A nanobody against a BsuPI domain protein

The site on the target, an intracellular proteinase inhibitor BsuPI domain-containing protein from the TACK group, posed a problem of mixed chemistry. Its strands and loops presented aromatic and aliphatic side chains among polar groups, so a binder had to cover greasy surface while satisfying nearby hydrogen-bond partners. All structures and binding outcomes described here were computed, and none was measured.

Target sequence: MMCVIGIMLIPQVYALDPLERVPIEFPRLVNAFNSPVSENVNVNQQVQIASEVTNKQGTIQDFVYIVQIRNEDNIIVSLGWSTGTLQPSQTFSQARSWTPDSPGTYTADIFVWKSFSEPEALSEGKTIKITVS

Starting nanobody: QVQLQESGGGSVQAGGSLKLSCAASGRTFRINAIGWFRQAPGQDREFVATIFRNGNPYYADSVKGRFTISRDNAKNTGYLQMNSLKPEDTAVYYCAADVDDDGSNSGEFDYWGQGTQVTVSS

Folding the sequences together gives this model.
Amino acid sequence: MMCVIGIMLIPQVYALDPLERVPIEFPRLVNAFNSPVSENVNVNQQVQIASEVTNKQGTIQDFVYIVQIRNEDNIIVSLGWSTGTLQPSQTFSQARSWTPDSPGTYTADIFVWKSFSEPEALSEGKTIKITVS
Amino acid sequence: QVQLQESGGGSVQAGGSLKLSCAASGRTFRINAIGWFRQAPGQDREFVATIFRNGNPYYADSVKGRFTISRDNAKNTGYLQMNSLKPEDTAVYYCAADVDDDGSNSGEFDYWGQGTQVTVSS
């Protein structure tokens, strides 16, 4: 969109959608060496719930990367987080560990918020379905 | 290093209230987060609520509007006010903490209490 007004020139600038400010990309399971791990996991096998997060904004952005694990009954059985600060266009690899202690089907939910004091989402949430045996 | 002790559990009829306390002792650290989990027999441990050092809470959907978490940073103590209790709230309630011992920007619940029983009868 372009707006051309002689008295006030409004540049053709679109604010990012609120959920596209720090998108979560490539949600995946990895091991401690950052190598891919199958979504079929053994009991007591530690995995990392990893993603890439990129600040698509023109200004610095503080964030919290949140991973919660739900069991088949949608009960949250694990919660972990990491805070950070992204410069414009900067990408961080974020990961949180989880070690399942019971077999079943689990869902890892991944969120990126401004902070716990400002729990405004910067990204669409992502999920990973994990089968534990 | 850090020891957590729950108190305030007991038996109550449905619709009743209980207040749990979680006292942290040991080496003096900043406690980034105090949380509550619960576990009924034969079920996975369930996250209930956490409160961060700045006073902001995060609740599981199953307890929103009924439970209130709070903390007293000077006493290293967390509290869980449980109102409108239901039989499905029956569980052992565990206090958990994330401790800032190295300035890390990462958190998870590394320290756990031994649990306190909450029983809600019909």
């Amino acid at each position: 969109m372009m707006c051309v007004i002689g008295i006030m020139l409004i540049p053709q600038v679109y604010a990012l959608d609120p959920l596209e400010r720090v998108p979560i990309e490539f949600p995946r399971l990895v091991n401690a060496f950052n190598s891919p791990v199958s979504e079929n996991v053994n009991v007591n096998q530690q995995v990392q719930i990893a993603s890439e997060v990129t600040n698509k904004q023109g200004t610095i952005q503080d964030f919290v990367y949140i991973v919660q694990i739900r069991n088949e009954d949608n009960i949250i059985v694990s919660l972990g987080w990491s805070t950070g600060t992204l410069q414009p266009s900067q990408t961080f690899s974020q990961a949180r560990s989880w070690t399942p202690d019971s077999p079943g089907t689990y869902t890892a939910d991944i969120f990126v918020w401004k902070s716990f004091s400002e729990p405004e989402a910067l990204s669409e949430g992502k999920t990973i379905k994990i089968t534990v045996s | 290093q850090v020891q957590l002790q729950e108190s305030g559990g007991g038996s109550v009829q449905a619709g009743g209230s209980l207040k749990l306390s979680c006292a942290a002792s040991g080496r003096t650290f900043r406690i980034n987060a105090i949380g509550w989990f619960r576990q009924a027999p034969g079920q996975d441990r369930e996250f209930v609520a956490t409160i961060f050092r700045n006073g902001n809470p995060y609740y599981a959907d199953s307890v929103k509007g009924r439970f209130t978490i709070s903390r007293d940073n000077a006493k290293n103590t967390g509290y869980l006010q449980m109102n409108s209790l239901k039989p499905e709230d029956t569980a052992v309630y565990y206090c958990a903490a994330d401790v800032d011992d190295d300035g890390s920007n990462s958190g998870e619940f590394d320290y756990w209490g031994q649990g306190t029983q909450v029983t809600v009868s019909s």

Residues are numbered sequentially along each chain, not by an antibody scheme. Each step modified the incumbent, the best design up to that point.

The first step was Tyr58→Ser in the binder's CDR2, where the tyrosine hydrogen-bonded to target Gln68 and lay against Leu79 and Trp113. Predicted affinity was far lower. No reliable binding pose emerged, plausibly because serine was too short to replace either the ring or its distant hydroxyl.

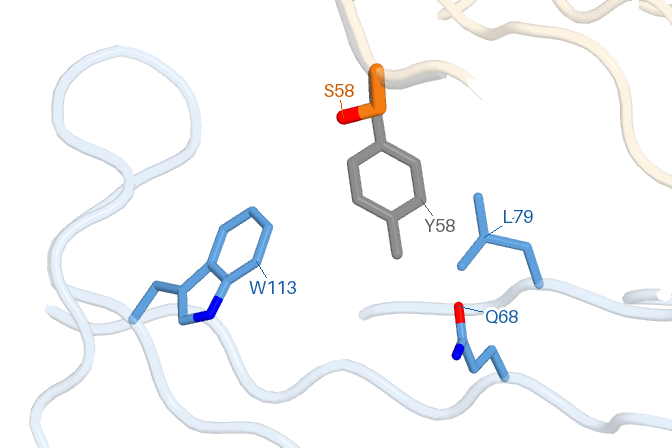
Tyr58→Ser laid onto the earlier pose, with the old side chain gray, the new one orange, and target Gln68, Leu79 and Trp113 blue. Throughout, dashed lines are the polar contacts of just the one model drawn; some don't hold up in repeat predictions, and the text doesn't count them.

Ala33→Phe enlarged a CDR1 residue that rested on target Trp81. This also gave much lower predicted affinity, and the binder could not be placed with confidence. The space that held a methyl group probably could not accommodate a ring.

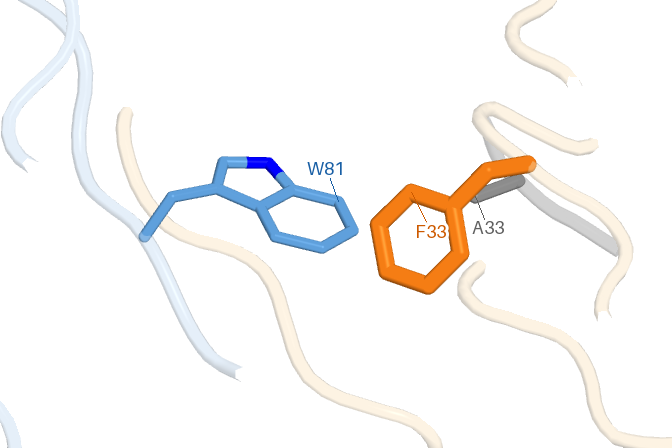
Ala33→Phe beside target Trp81.

Next, Asn54→Ser in CDR2 was paired with Gly107→Ala in CDR3. The asparagine had no consistent contact, while the glycine backbone hydrogen-bonded to target Arg96 and the backbone of Trp81. Predicted affinity was lower, and the pose was uncertain. An added methyl may have disturbed the backbone pairing, but neither substitution was isolated.

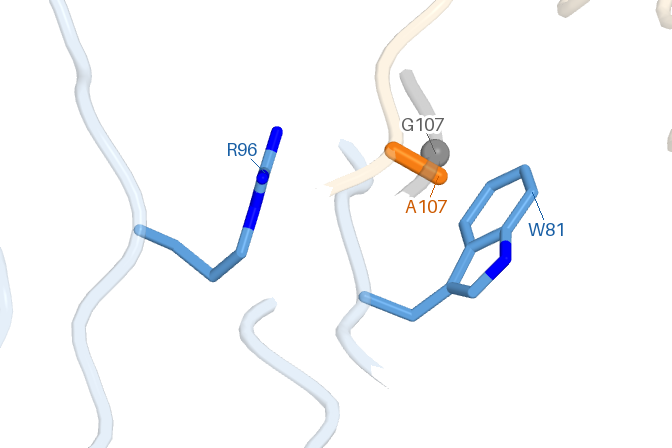
Gly107→Ala with target Trp81 and Arg96.

Asn105→Thr and Gly107→Thr changed the same glycine along with a CDR3 neighbor whose backbone hydrogen-bonded to target Thr83. The pair had far lower predicted affinity and no dependable pose. Branched side chains might have distorted this stretch, through either position or both.

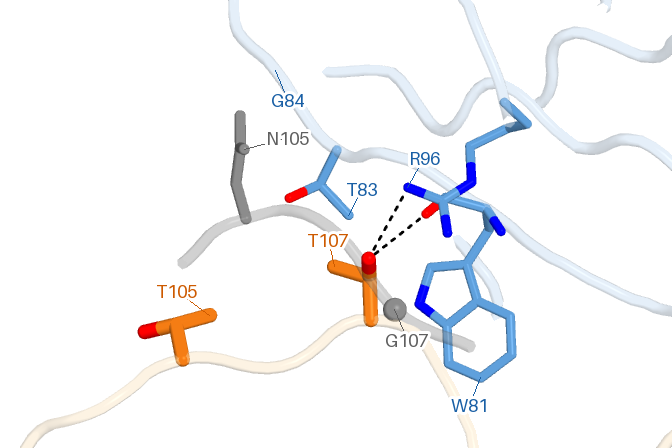
Gly107→Thr and Asn105→Thr with target Trp81, Thr83, Gly84 and Arg96.

Phe52→Tyr added a hydroxyl to a CDR2 ring that touched target Trp81 and Phe116. Predicted affinity came out far lower, leaving the starting design still the incumbent. With no trustworthy pose, a poor fit for the hydroxyl among the aromatic rings could only be inferred.

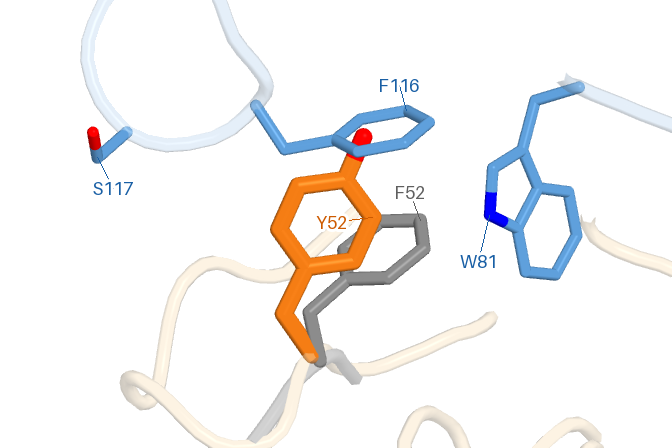
Phe52→Tyr laid onto the earlier pose, near target Trp81, Phe116 and Ser117.

Thr50→Ala and Asn56→Phe came together in CDR2. The threonine only grazed target Leu79, and the asparagine lay against Phe116 and Ser117. Predicted affinity was far higher, and both substitutions entered the incumbent. Ala50 made no lasting contact, whereas Phe56 kept the asparagine's partners and also reached target Pro119. Broader nonpolar coverage of that loop was a likely reason, although the contributions of the two changes were not separated.

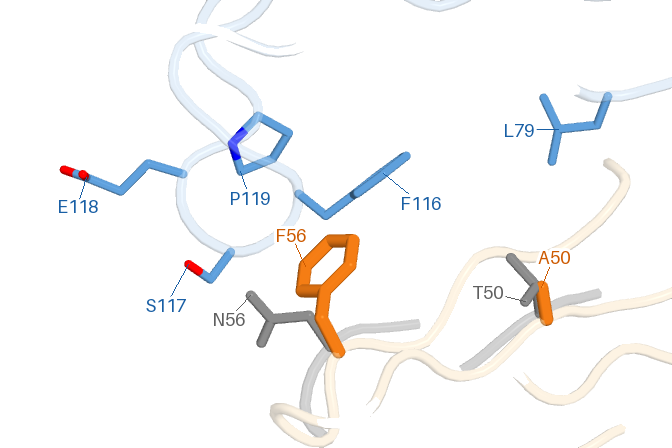
Asn56→Phe and Thr50→Ala with target Leu79, Phe116, Ser117 and Pro119.

In CDR3, Ser106→Val replaced a side chain that hydrogen-bonded to target Ser82 and Arg96. The variant had higher predicted affinity and became the incumbent. Valine leaned on Arg96, binder Phe56 gained contact with target Trp113, and binder Gly107 lost its backbone bond to Arg96. The added packing may have been worth more than hydrogen bonds that water could also supply.

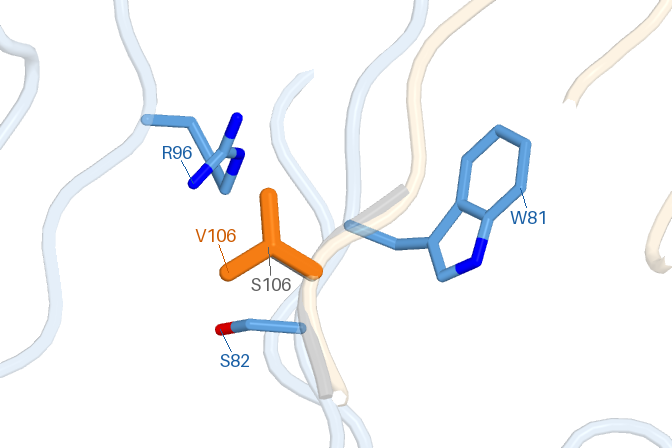
Ser106→Val with target Trp81, Ser82 and Arg96.

The following step combined Phe52→Tyr, at the contact with target Trp81 and Phe116, and Asn105→Ile, where the asparagine both touched target Thr83 and bonded to it through its backbone. Predicted affinity was much lower. Ile105 preserved those contacts, but Tyr52 no longer met Trp81. Binder Phe56 also parted from target Trp113, and binder Val106 from Arg96. The tyrosine was the likelier cause given its earlier result, though a cost from isoleucine could not be excluded.

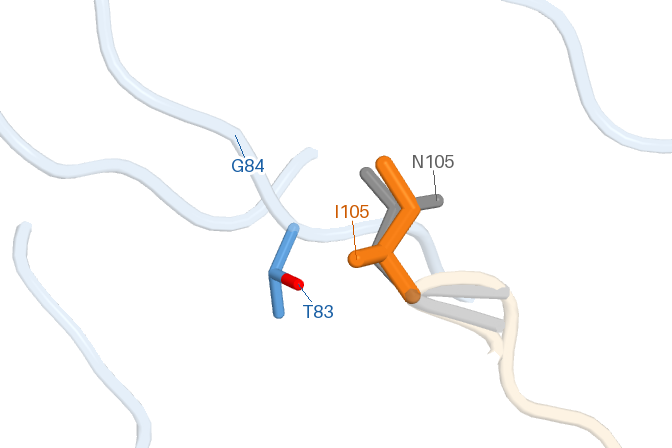
Asn105→Ile beside target Thr83 and Gly84.

Phe52→Tyr was then made alone on the incumbent, again changing the ring against target Trp81 and Phe116. The result was a far lower predicted affinity. Tyrosine retained Phe116 and lost Trp81, suggesting that the hydroxyl was enough to shift the ring away from the indole.

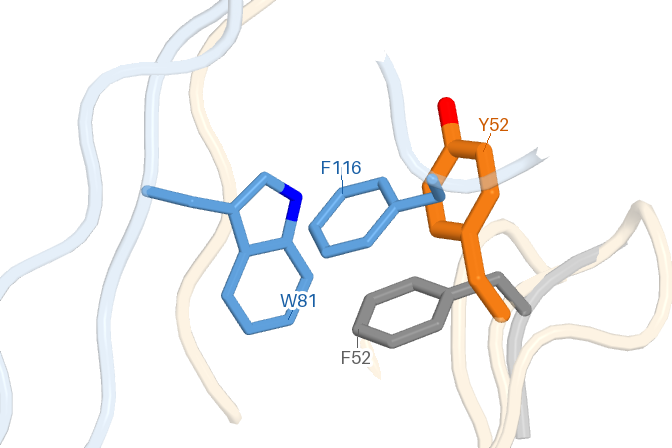
Phe52→Tyr with target Trp81 and Phe116.

Phe52→Glu exchanged that same aromatic contact for a carboxylate. Predicted affinity was again far lower, with no convincing pose. Removing the ring and placing a charge against nonpolar surface were both likely to be costly.

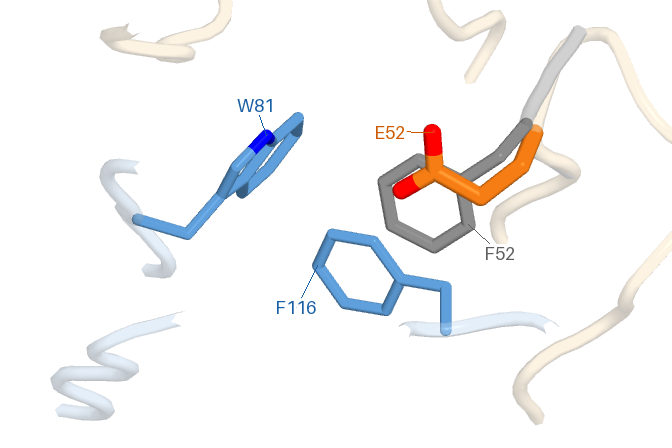
Phe52→Glu near target Trp81 and Phe116.

Phe52→Ile with Gly107→Ser altered two partners of target Trp81, the ring that touched it and the glycine paired with its backbone. Together they left predicted affinity much lower. Ile52 still met Trp81 and Phe116. Ser107 kept the pairing, added a hydrogen bond and packing with Trp81, and regained the backbone bond to Arg96, while binder Glu108 bonded to target Ser97. However, the binder lost contacts from Phe56 to Trp113 and from Asp98 to Trp81, as well as a backbone bond from Asn105 to Thr83. Those losses may have outweighed the gains, and either substitution could have been responsible.

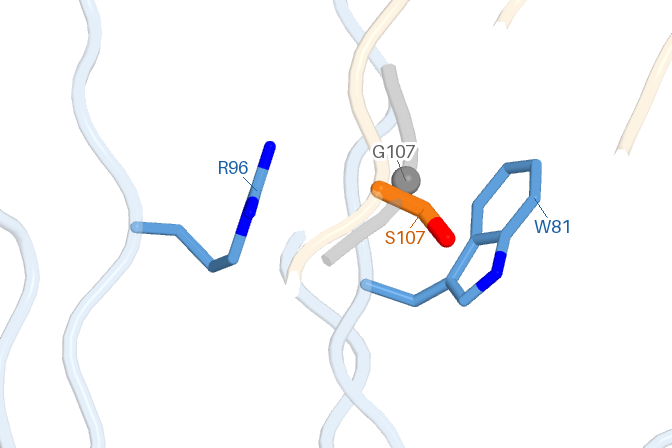
Gly107→Ser with target Trp81 and Arg96.

Gly107→Asp changed only the glycine paired with target Trp81. Predicted affinity was far lower than the incumbent's. Aspartate maintained the pairing and added packing and a hydrogen bond with Trp81, and binder Asn54 bonded to target Ser117. Yet binder Asn105 lost its backbone bonds to Thr83, and Phe56 left Trp113. A side chain here seemed to pry the adjoining CDR3 backbone from the target strand.

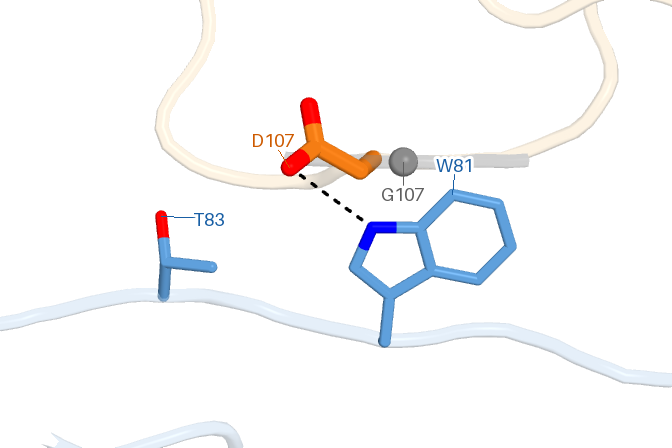
Gly107→Asp with target Trp81 and Thr83.

Tyr58→Leu and Asn105→Gln replaced, respectively, the binder's partner for target Gln68, Leu79 and Trp113 and its partner for Thr83. A much lower predicted affinity followed. Gln105 held the existing contacts, but Leu58 touched only target Phe116, and binder Phe56 lost Trp113. Removal of the tyrosine was the more plausible cause, consistent with the serine result, although this step did not isolate it.

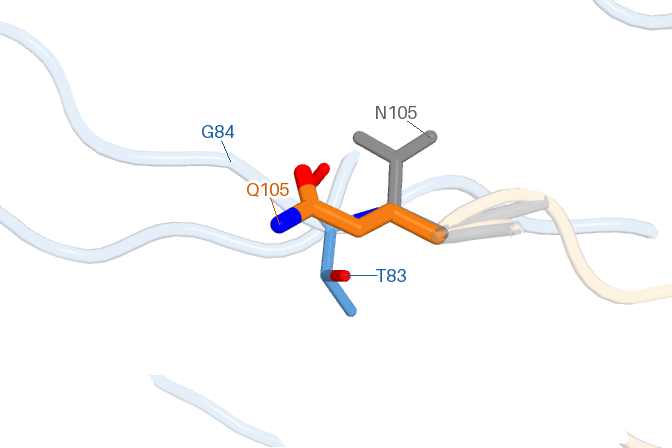
Asn105→Gln beside target Thr83 and Gly84.

Glu108→Gln neutralized a CDR3 residue that formed a salt bridge with target Arg96. Predicted affinity was about the same, and the incumbent stayed. Glutamine merely brushed target Leu79, Trp81 and Ser97. The bridge apparently contributed little overall, perhaps because pairing the charges barely repaid the cost of removing their water.

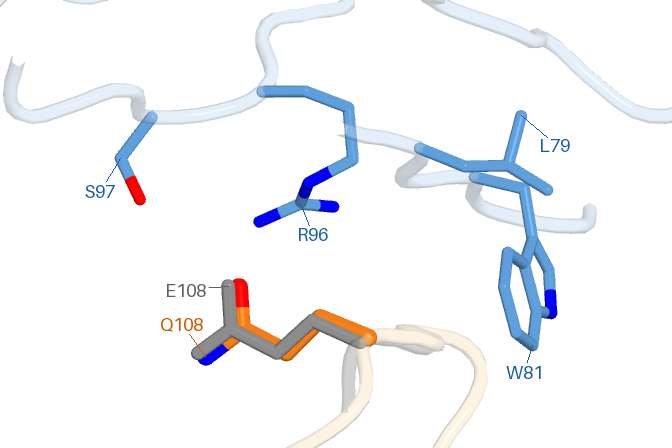
Glu108→Gln with target Leu79, Trp81, Arg96 and Ser97.

Pro57→Thr changed a CDR2 residue with no persistent target contact. It left predicted affinity essentially unchanged and was not kept. Threonine likewise found no regular partner, which may explain the tolerance, although binder Tyr58 lost its contact with target Trp113.

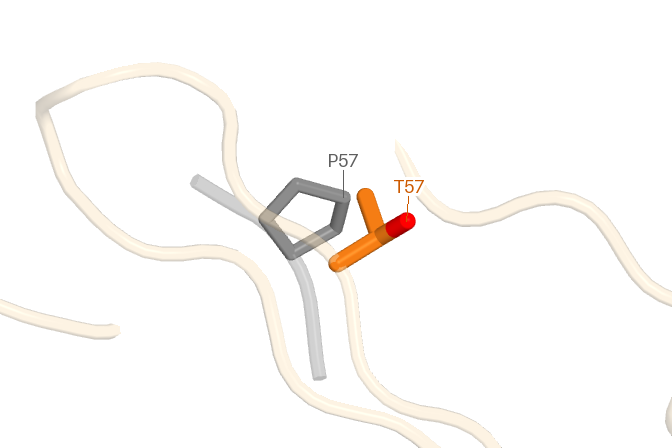
Pro57→Thr, with no target residue near enough to draw.

Asn54→Thr revisited a CDR2 position that, in the incumbent, rested against target Ser117. Predicted affinity was higher, and the substitution was carried forward. Threonine touched both Phe116 and Ser117 and hydrogen-bonded to the Phe116 backbone. Its hydroxyl and methyl probably suited a loop that offered a backbone partner right beside a nonpolar ring.

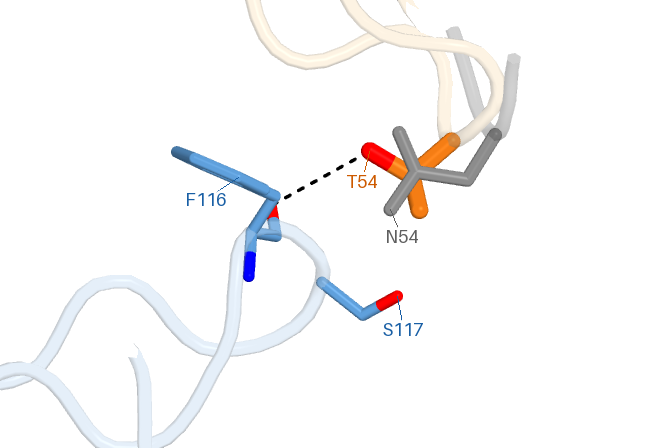
Asn54→Thr with target Phe116 and Ser117.

Gly107→Asp was tried on this new incumbent, where the glycine still paired with the backbone of target Trp81. Once more, predicted affinity was far lower. Aspartate kept that pairing, made extra contacts with Trp81 and bonded through its backbone to Arg96, but binder Asn105 lost a backbone bond to target Thr83. The recurring loss supported the idea that a side chain here disturbed the neighboring backbone.

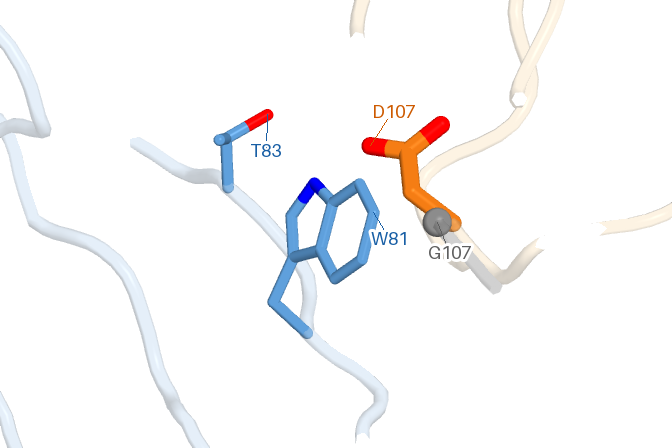
Gly107→Asp near target Trp81 and Thr83.

The best design overall carried Thr50→Ala, Asn54→Thr, Asn56→Phe and Ser106→Val. Its predicted affinity was far higher than that of the starting nanobody, and its interface was modelled with confidence.

Final sequence: QVQLQESGGGSVQAGGSLKLSCAASGRTFRINAIGWFRQAPGQDREFVAAIFRTGFPYYADSVKGRFTISRDNAKNTGYLQMNSLKPEDTAVYYCAADVDDDGSNVGEFDYWGQGTQVTVSS

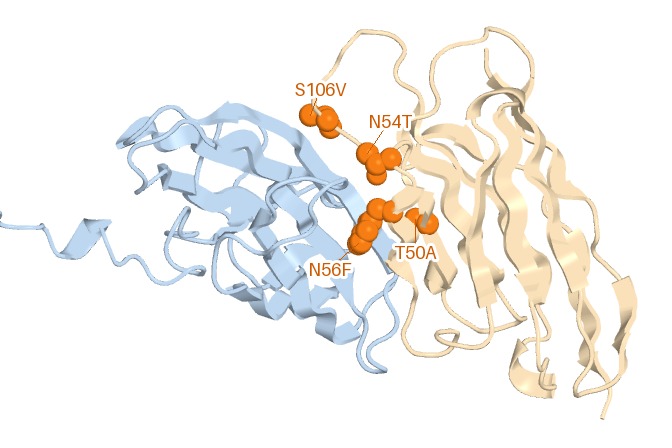
The final complex, with the target pale blue, the binder pale orange, and the side chains changed from the start as orange spheres.

The predictions favored a binder that surrounded target Trp81 with Ala33, Phe52, Asp98 and Phe109, and paired its backbone with Trp81 and Thr83 through Gly107 and Asn105. They preferred a small side chain at binder position 33, phenylalanine at 52, glycine at 107, and tyrosine at 58 to combine packing with a bond to target Gln68. Framework Asp44, Glu46 and Phe47 also met the target but were never varied.

Predicted gains came around that core, from threonine at 54 against the target's Phe116 loop, phenylalanine at 56 (introduced with alanine at 50), and a small hydrophobic residue at 106 against target Arg96. The binder's charge at 108 and proline at 57 appeared dispensable. The changes to avoid were bulk at 33, polar groups at 52, loss of the tyrosine at 58, and a side chain at 107, even one that made new contacts of its own.